# Fitting a minibinder to MltG, side chain by side chain

The starting design is a 92-residue minibinder modelled against the bacterial endolytic transglycosylase MltG. It lays two acidic helices along a surface rich in lysine and arginine.

Target sequence: MVKKLPVDQQKDLSLHQIVTLASIIEKETGAAYERPFIAGVFLNRLQKKMRLQSDPTVIYGIEGFNGNITKNDLRRPTPYNTYVISGLPPGPICSPGKEALEAVLFPAETRALYFVSRNDGTHTFSNSLKEHNRAVRKYQKRVKRENKK

Starting binder: RKLKIKVKIELEDYQAELKDQNPENGGYNEVVMQEILEEVEDQIRDSLEENGFEVDDDIIDEVIDEFEDELEVAIKKGEKSLESTFVVESAQ

Predicted starting complex, target first:
């Protein structure tokens, strides 16, 4: 028996869960063509029982958000914070658009489990934590170090 | 010219975060791994600068990649600290 691709897992999601996931994708900024890949990553994480760790779900719980997510924010035990909870939040964090909904229903076929902003409106997608950590150093940490000079 | 770089991490300093692991077979928190590796990078950079070596991101990444492998093992074994020494060569 050939095992089906990760796309099969969205068939077990309720309508409420589909809308909730799409709302997270809607808030993950990026190029329109990347939405199916971002959906693929989140569906892969759900299948592997990995936390989604989506920054928009942290921001959603913050009154008066000033543009920076702190370490304390990442640890705040809100019901929506996907750095703390397993799986999907209890409901949508916005009204998702048609394209975000379509991305959940028709995700890209990918093995990626991670993505990080390249700071140009696109992302790098990675299959392993080591690859991801290298991308974070390249596109996030070292860029911030250079900008503070 | 060669430099020995010592990297030491006290895993007990991250004990609370390391216990908050993904449920799959004893994994570790992705955020805490990035926190540890940021400290590792700082130690490597400090050693290079203190010894007059050029700070080269590719060399740093190679050392971090090797330390990351040792770190994964140390975390799974429940070690309280990890210390490793790496040899790097000067860019001429």
């Amino acid at each position: 028996m050939v095992k089906k691709l990760p796309v099969d897992q969205q068939k077990d999601l309720s309508l409420h869960q589909i809308v909730t996931l799409a709302s997270i994708i809607e808030k993950e900024t990026g190029a329109a063509y990347e939405r199916p890949f971002i959906a693929g990553v989140f569906l892969n994480r759900l299948q592997k029982k990995m936390r989604l760790q989506s920054d928009p779900t942290v921001i959603y719980g913050i009154e008066g958000f000033n543009g920076n997510i702190t370490k304390n924010d990442l640890r705040r035990p809100t019901p929506y914070n996907t750095y703390v909870i397993s799986g999907l939040p209890p409901g949508p964090i916005c009204s998702p658009g048609k394209e975000a909904l379509e991305a959940v229903l028709f995700p890209a076929e990918t093995r990626a489990l991670y993505f990080v902003s390249r700071n140009d409106g696109t992302h790098t997608f990675s299959n392993s934590l080591k690859e991801h950590n290298r991308a974070v150093r390249k596109y996030q940490k070292r860029v911030k170090r250079e900008n503070k000079k | 010219r060669k430099l020995k770089i010592k990297v030491k991490i006290e895993l007990e300093d991250y004990q609370a975060e390391l216990k908050d692991q993904n449920p799959e077979n004893g994994g570790y928190n992705e955020v805490v791994m990035q926190e540890i590796l940021e400290e590792v990078e700082d130690q490597i950079r400090d050693s290079l600068e203190e010894n007059g070596f050029e700070v080269d991101d590719d060399i740093i990444d190679e050392v971090i990649d090797e330390f990351e492998d040792e770190l994964e093992v140390a975390i799974k074994k429940g070690e309280k600290s990890l210390e490793s020494t790496f040899v790097v060569e000067s860019a001429q």

The binder's helix 2 runs from target Arg45 and Tyr83 to target Lys141, Arg142 and Arg145. Helix 3 faces target Lys130, Arg134 and Arg137, while helix 1 reaches target Arg75. All structures and binding outcomes here come from computation, with nothing measured. Each variant makes one edit to the template, the best design so far.

## The beginning of helix 2

What does Val31Met do, early in the binder's helix 2?

Result: The calculation sees little difference, so the template stays. Valine rests against target Tyr83, whereas the longer methionine leans on target Leu74. Binder Gln34 also gains a hydrogen bond to target His132. Trading one nonpolar contact for another appears to buy little.

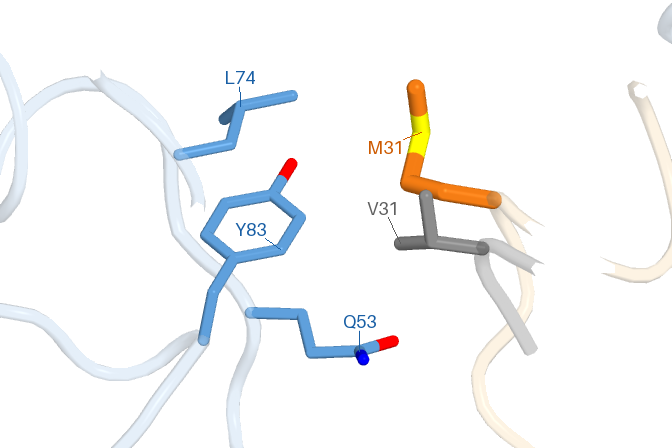
Val31Met near target Gln53, Leu74 and Tyr83, with the old side chain gray, the new one orange and target residues blue. Each close-up shows one of several predicted models, with close polar atoms joined by dashes; the description keeps to bonds found in a majority of the models.

How does Val31Lys fare at the same position?

Result: It is favored by the calculation and becomes the template. Lysine keeps valine's contact with target Tyr83, adds target Leu74 and forms a salt bridge with target Asp55. A hydrocarbon stem with a positive tip probably suits this mixed patch. The binder's neighboring loop also gains backbone hydrogen bonds to target Arg51 and Gln53.

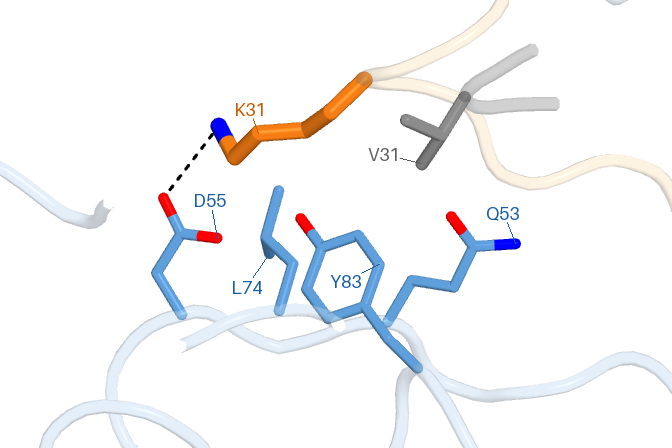
Val31Lys with target Gln53, Asp55, Leu74 and Tyr83.

What happens next door with Glu30Lys?

Result: This edit is strongly disfavored, and the calculation finds no reliable placement for the binder. In the template, Glu30 forms a salt bridge with target Arg45, hydrogen-bonds through backbone with target Gln53 and nestles against target Tyr114. Reversing the charge likely turns attraction to Arg45 into repulsion. Glutamate stays.

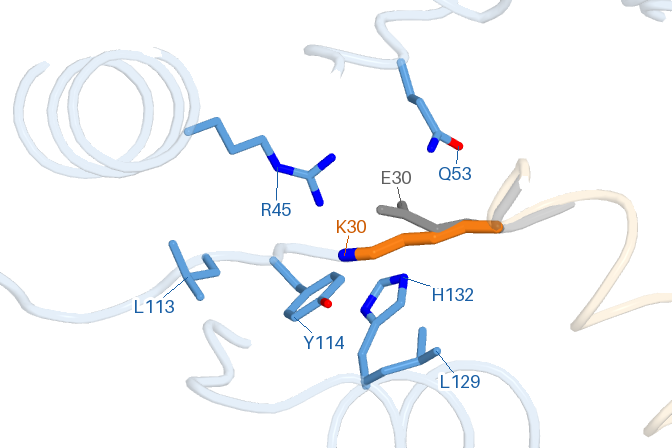
Glu30Lys laid onto the earlier design's pose, near target Arg45, Gln53, Tyr114 and Leu129.

## Helix 3 and the loop before helix 2

How does the binder's helix 3 respond to Asp65Arg?

Result: The calculation disfavors it heavily, leaving the binding pose uncertain, and the edit is dropped. Asp65 lies against target Lys130 and pairs with target Arg134 and Arg137. A bulky positive side chain among these positive neighbors is a plausible cause.

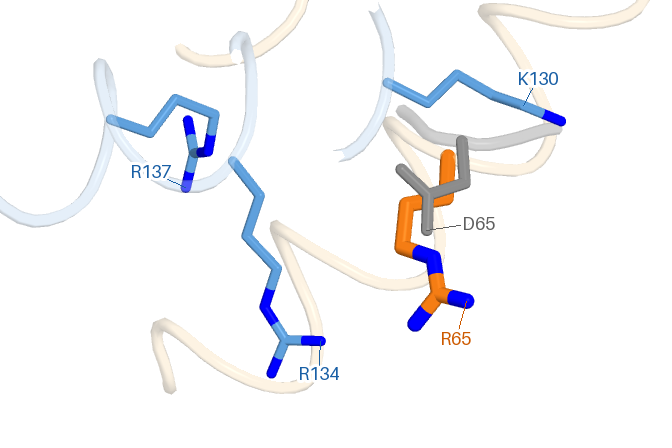
Asp65Arg with target Lys130, Arg134 and Arg137.

What comes of Gly26Asp, in the binder's loop?

Result: It is neither favored nor disfavored, and glycine remains. Gly26 makes a backbone-to-backbone hydrogen bond with target Arg51, which aspartate replaces with a salt bridge and side-chain contact. Binder Asn25 also loses its hydrogen bond to Arg51, so the gains and losses may cancel.

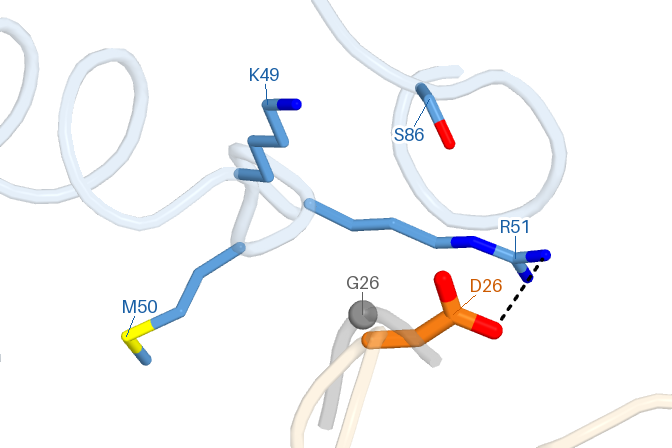
Gly26Asp beside target Lys49, Met50, Arg51 and Ser86.

And Gly27Asp, one step along the loop?

Result: The calculation favors this variant, making it the new template. Glycine offers only a backbone hydrogen bond to target Arg51. Aspartate fits against target Met50 and Arg51, hydrogen-bonds to the arginine's backbone and pairs with its charge. This fuller grip seems to outweigh the backbone hydrogen bonds lost at binder Asn25, Gly26 and Asp65.

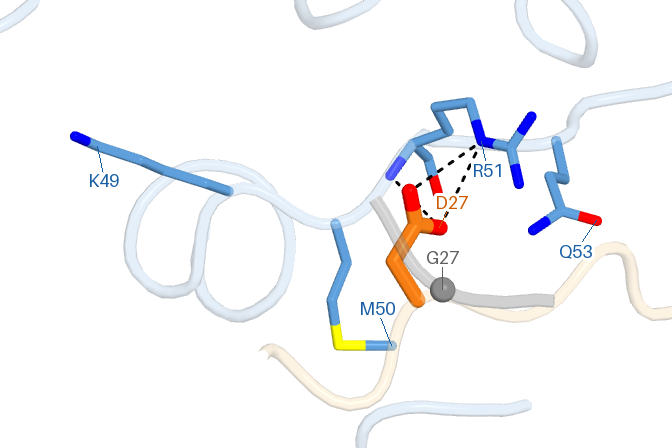
Gly27Asp with target Lys49, Met50, Arg51 and Gln53.

## Helix 2 and its neighboring loop

What is the effect of Glu38Ser, midway along helix 2?

Result: The calculation rates it level with the template, which is kept. Glutamate's salt bridge to target Lys141 becomes a hydrogen bond from serine. Binder Asp42 picks up a salt bridge to that lysine, perhaps covering the loss.

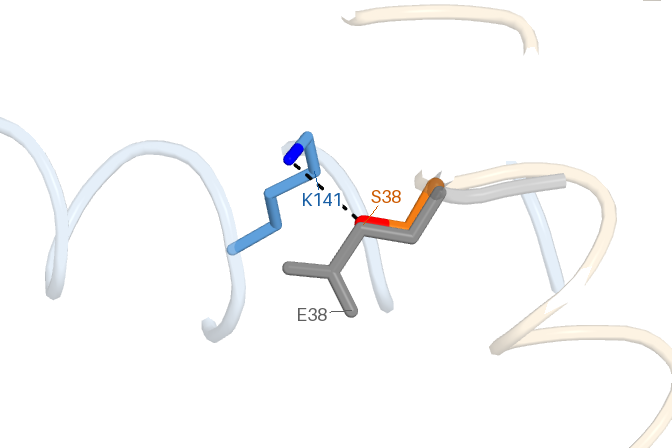
Glu38Ser beside target Lys141.

Back in the loop, what does Gly26Leu do?

Result: Leucine is disfavored and is not carried forward. In this template, Gly26 only grazes target Met50 and Tyr114, and leucine finds no lasting partner. Binder Gln34 loses its hydrogen bond to target His132, while binder Asp27 gains a backbone hydrogen bond with target Arg51. These contacts do not clearly explain the result, though an unpartnered greasy side chain may unsettle the loop.

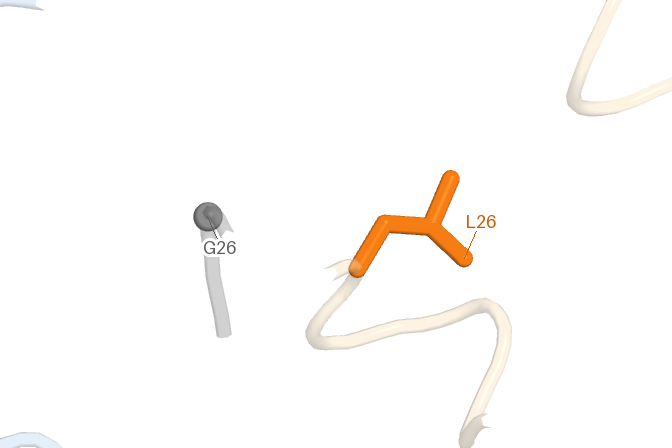
Gly26Leu with the old binder laid onto the new pose and no target residue close enough to draw.

How does Asp27Gln compare with the template?

Result: The calculation disfavors it, so aspartate stays. Glutamine still touches target Met50 and Arg51 and keeps the hydrogen bond to the arginine's backbone, but it cannot form the salt bridge. A new contact between binder Ala16 and target Arg75 does not make up the difference. This suggests that the negative charge matters at position 27, although glutamine is also longer.

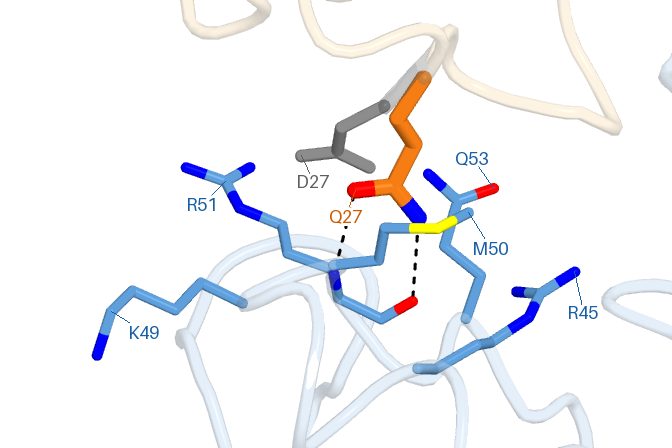
Asp27Gln with target Arg45, Met50, Arg51 and Gln53.

What about Tyr28Phe, which removes a hydroxyl from the loop?

Result: The predicted outcome is essentially unchanged, and tyrosine is retained. Both rings lie against target Leu129, and both residues make a backbone hydrogen bond with target Gln53. Neither interaction needs the hydroxyl, which probably explains the tolerance.

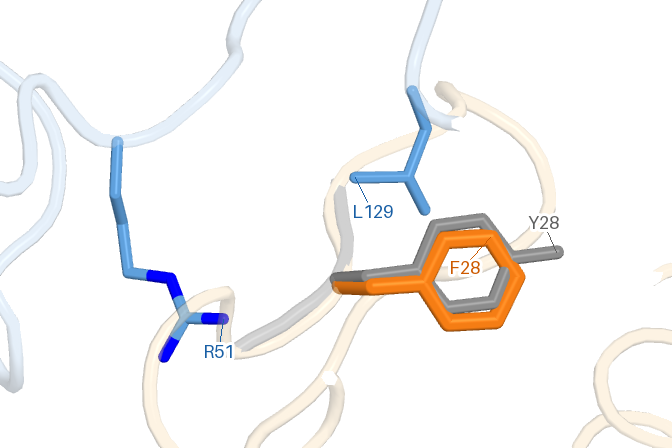
Tyr28Phe near target Arg51 and Leu129.

## Strand 2 and the helices

What does Ser84Ala change, in the binder's strand 2?

Result: The calculation is indifferent, and the template stands. Neither serine nor alanine makes sustained contact with the target, so this small swap has little obvious way to affect the interface.

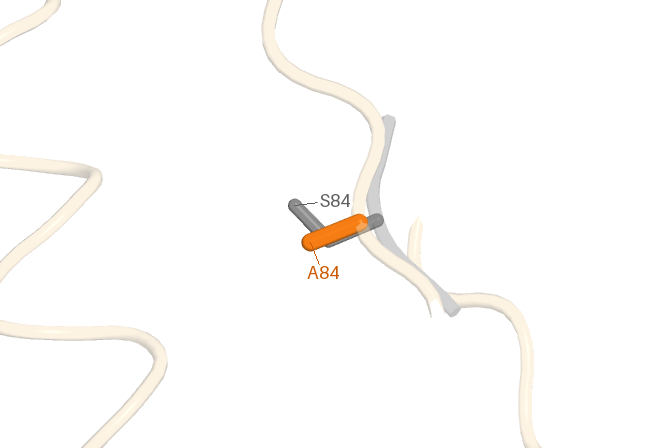
Ser84Ala, with no target residue close enough to draw.

Returning to helix 3, how does Asp65Val fare?

Result: It comes out about even and is not adopted. Valine still touches target Lys130 but gives up the salt bridges to target Arg134 and Arg137, while binder Asp20 gains one to target Arg51. The aspartate's bridges thus look dispensable, possibly because binder Asp61 serves the same arginines. The earlier trouble with arginine here more likely reflects added positive charge or bulk.

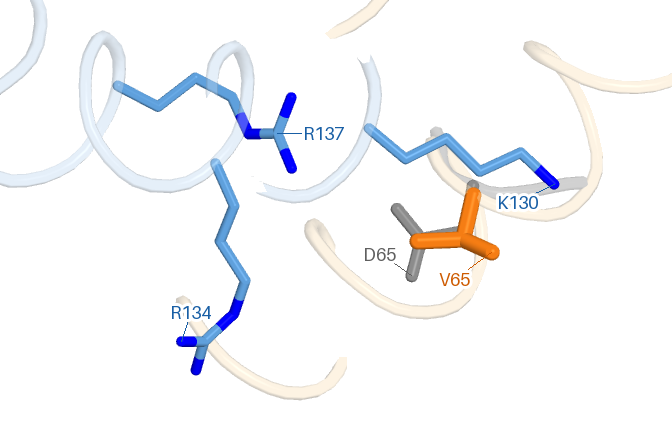
Asp65Val with target Lys130, Arg134 and Arg137.

What follows from Glu17Val, in helix 1?

Result: Neither version is favored over the other, so glutamate stays. Valine keeps contact with target Arg75 but loses the salt bridge. New bridges, from binder Asp20 to target Arg51 and from binder Glu41 to target Arg145, may compensate.

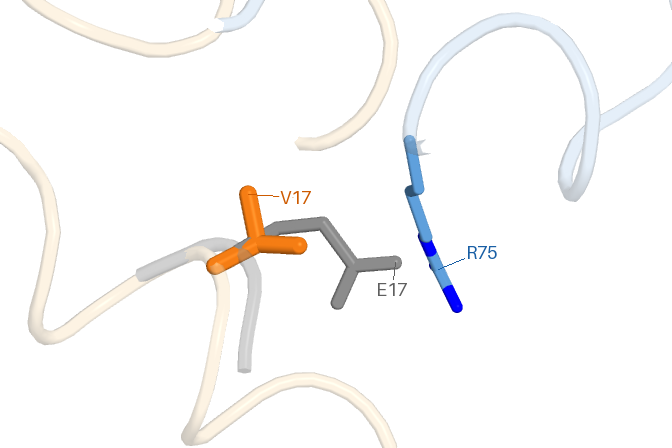
Glu17Val beside target Arg75.

How does helix 2 take Met33Thr?

Result: The calculation shows no clear preference, and methionine is kept. Methionine just brushes target Leu129, and threonine is similarly marginal against target Asn133. Contacts shift elsewhere, including loss of the hydrogen bond from binder Gln34 to target His132, but position 33 itself seems to contribute little.

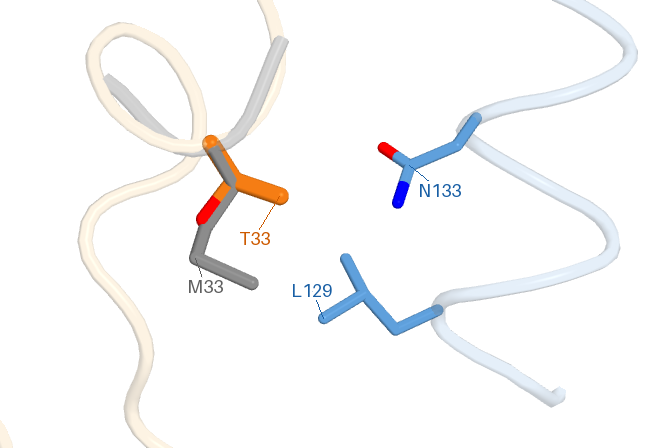
Met33Thr near target Leu129 and Asn133.

What happens when Ile64Val shortens a side chain in helix 3?

Result: It is a draw in the calculation, leaving the template as it is. Valine rests against target Arg137 just as isoleucine does, so the extra carbon appears unnecessary. Binder Asp61 loses its salt bridge to target Arg134 without an evident penalty.

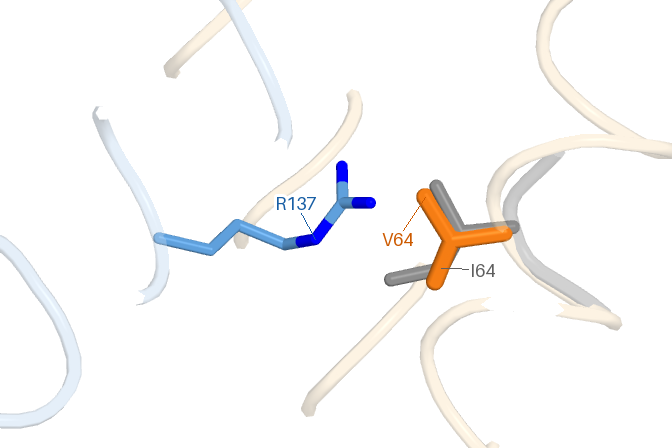
Ile64Val beside target Arg137.

## What MltG wants from a binder

The best design carries Val31Lys and Gly27Asp. The calculation favors it over the start by a wide margin and models its interface with confidence.

Final binder: RKLKIKVKIELEDYQAELKDQNPENGDYNEKVMQEILEEVEDQIRDSLEENGFEVDDDIIDEVIDEFEDELEVAIKKGEKSLESTFVVESAQ

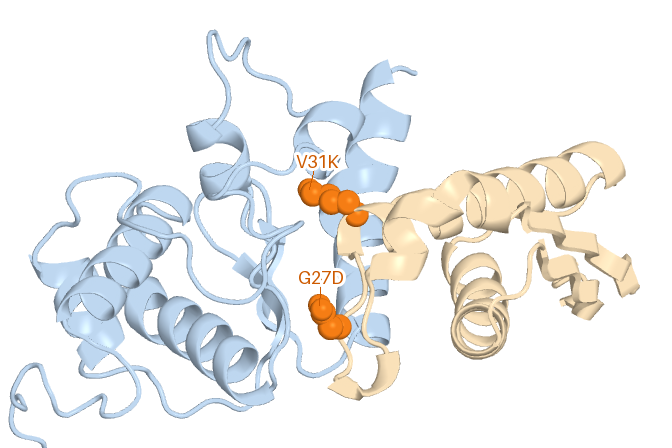
The final complex, with the target pale blue, the binder pale orange and the side chains that differ from the start as orange spheres.

The predictions favor charges matched to their local partners, above all where the binder's loop enters helix 2. They prefer aspartate at position 27 for target Arg51, glutamate over lysine at 30 for target Arg45, and lysine at 31 to span target Leu74 and Tyr83 and reach Asp55. At binder position 28, either tyrosine or phenylalanine suits target Leu129.

Farther along, the acidic faces of helices 2 and 3 complement the target's basic stretch from Lys130 to Arg145. Binder positions 17, 38 and 65 each tolerate a neutral replacement, though these edits are tried only singly, and positions 33, 64 and 84 accept smaller side chains. The predictions argue against leucine at binder position 26, against neutral glutamine at 27 and, most strongly, against positive side chains at 30 or 65, where the target is already positive.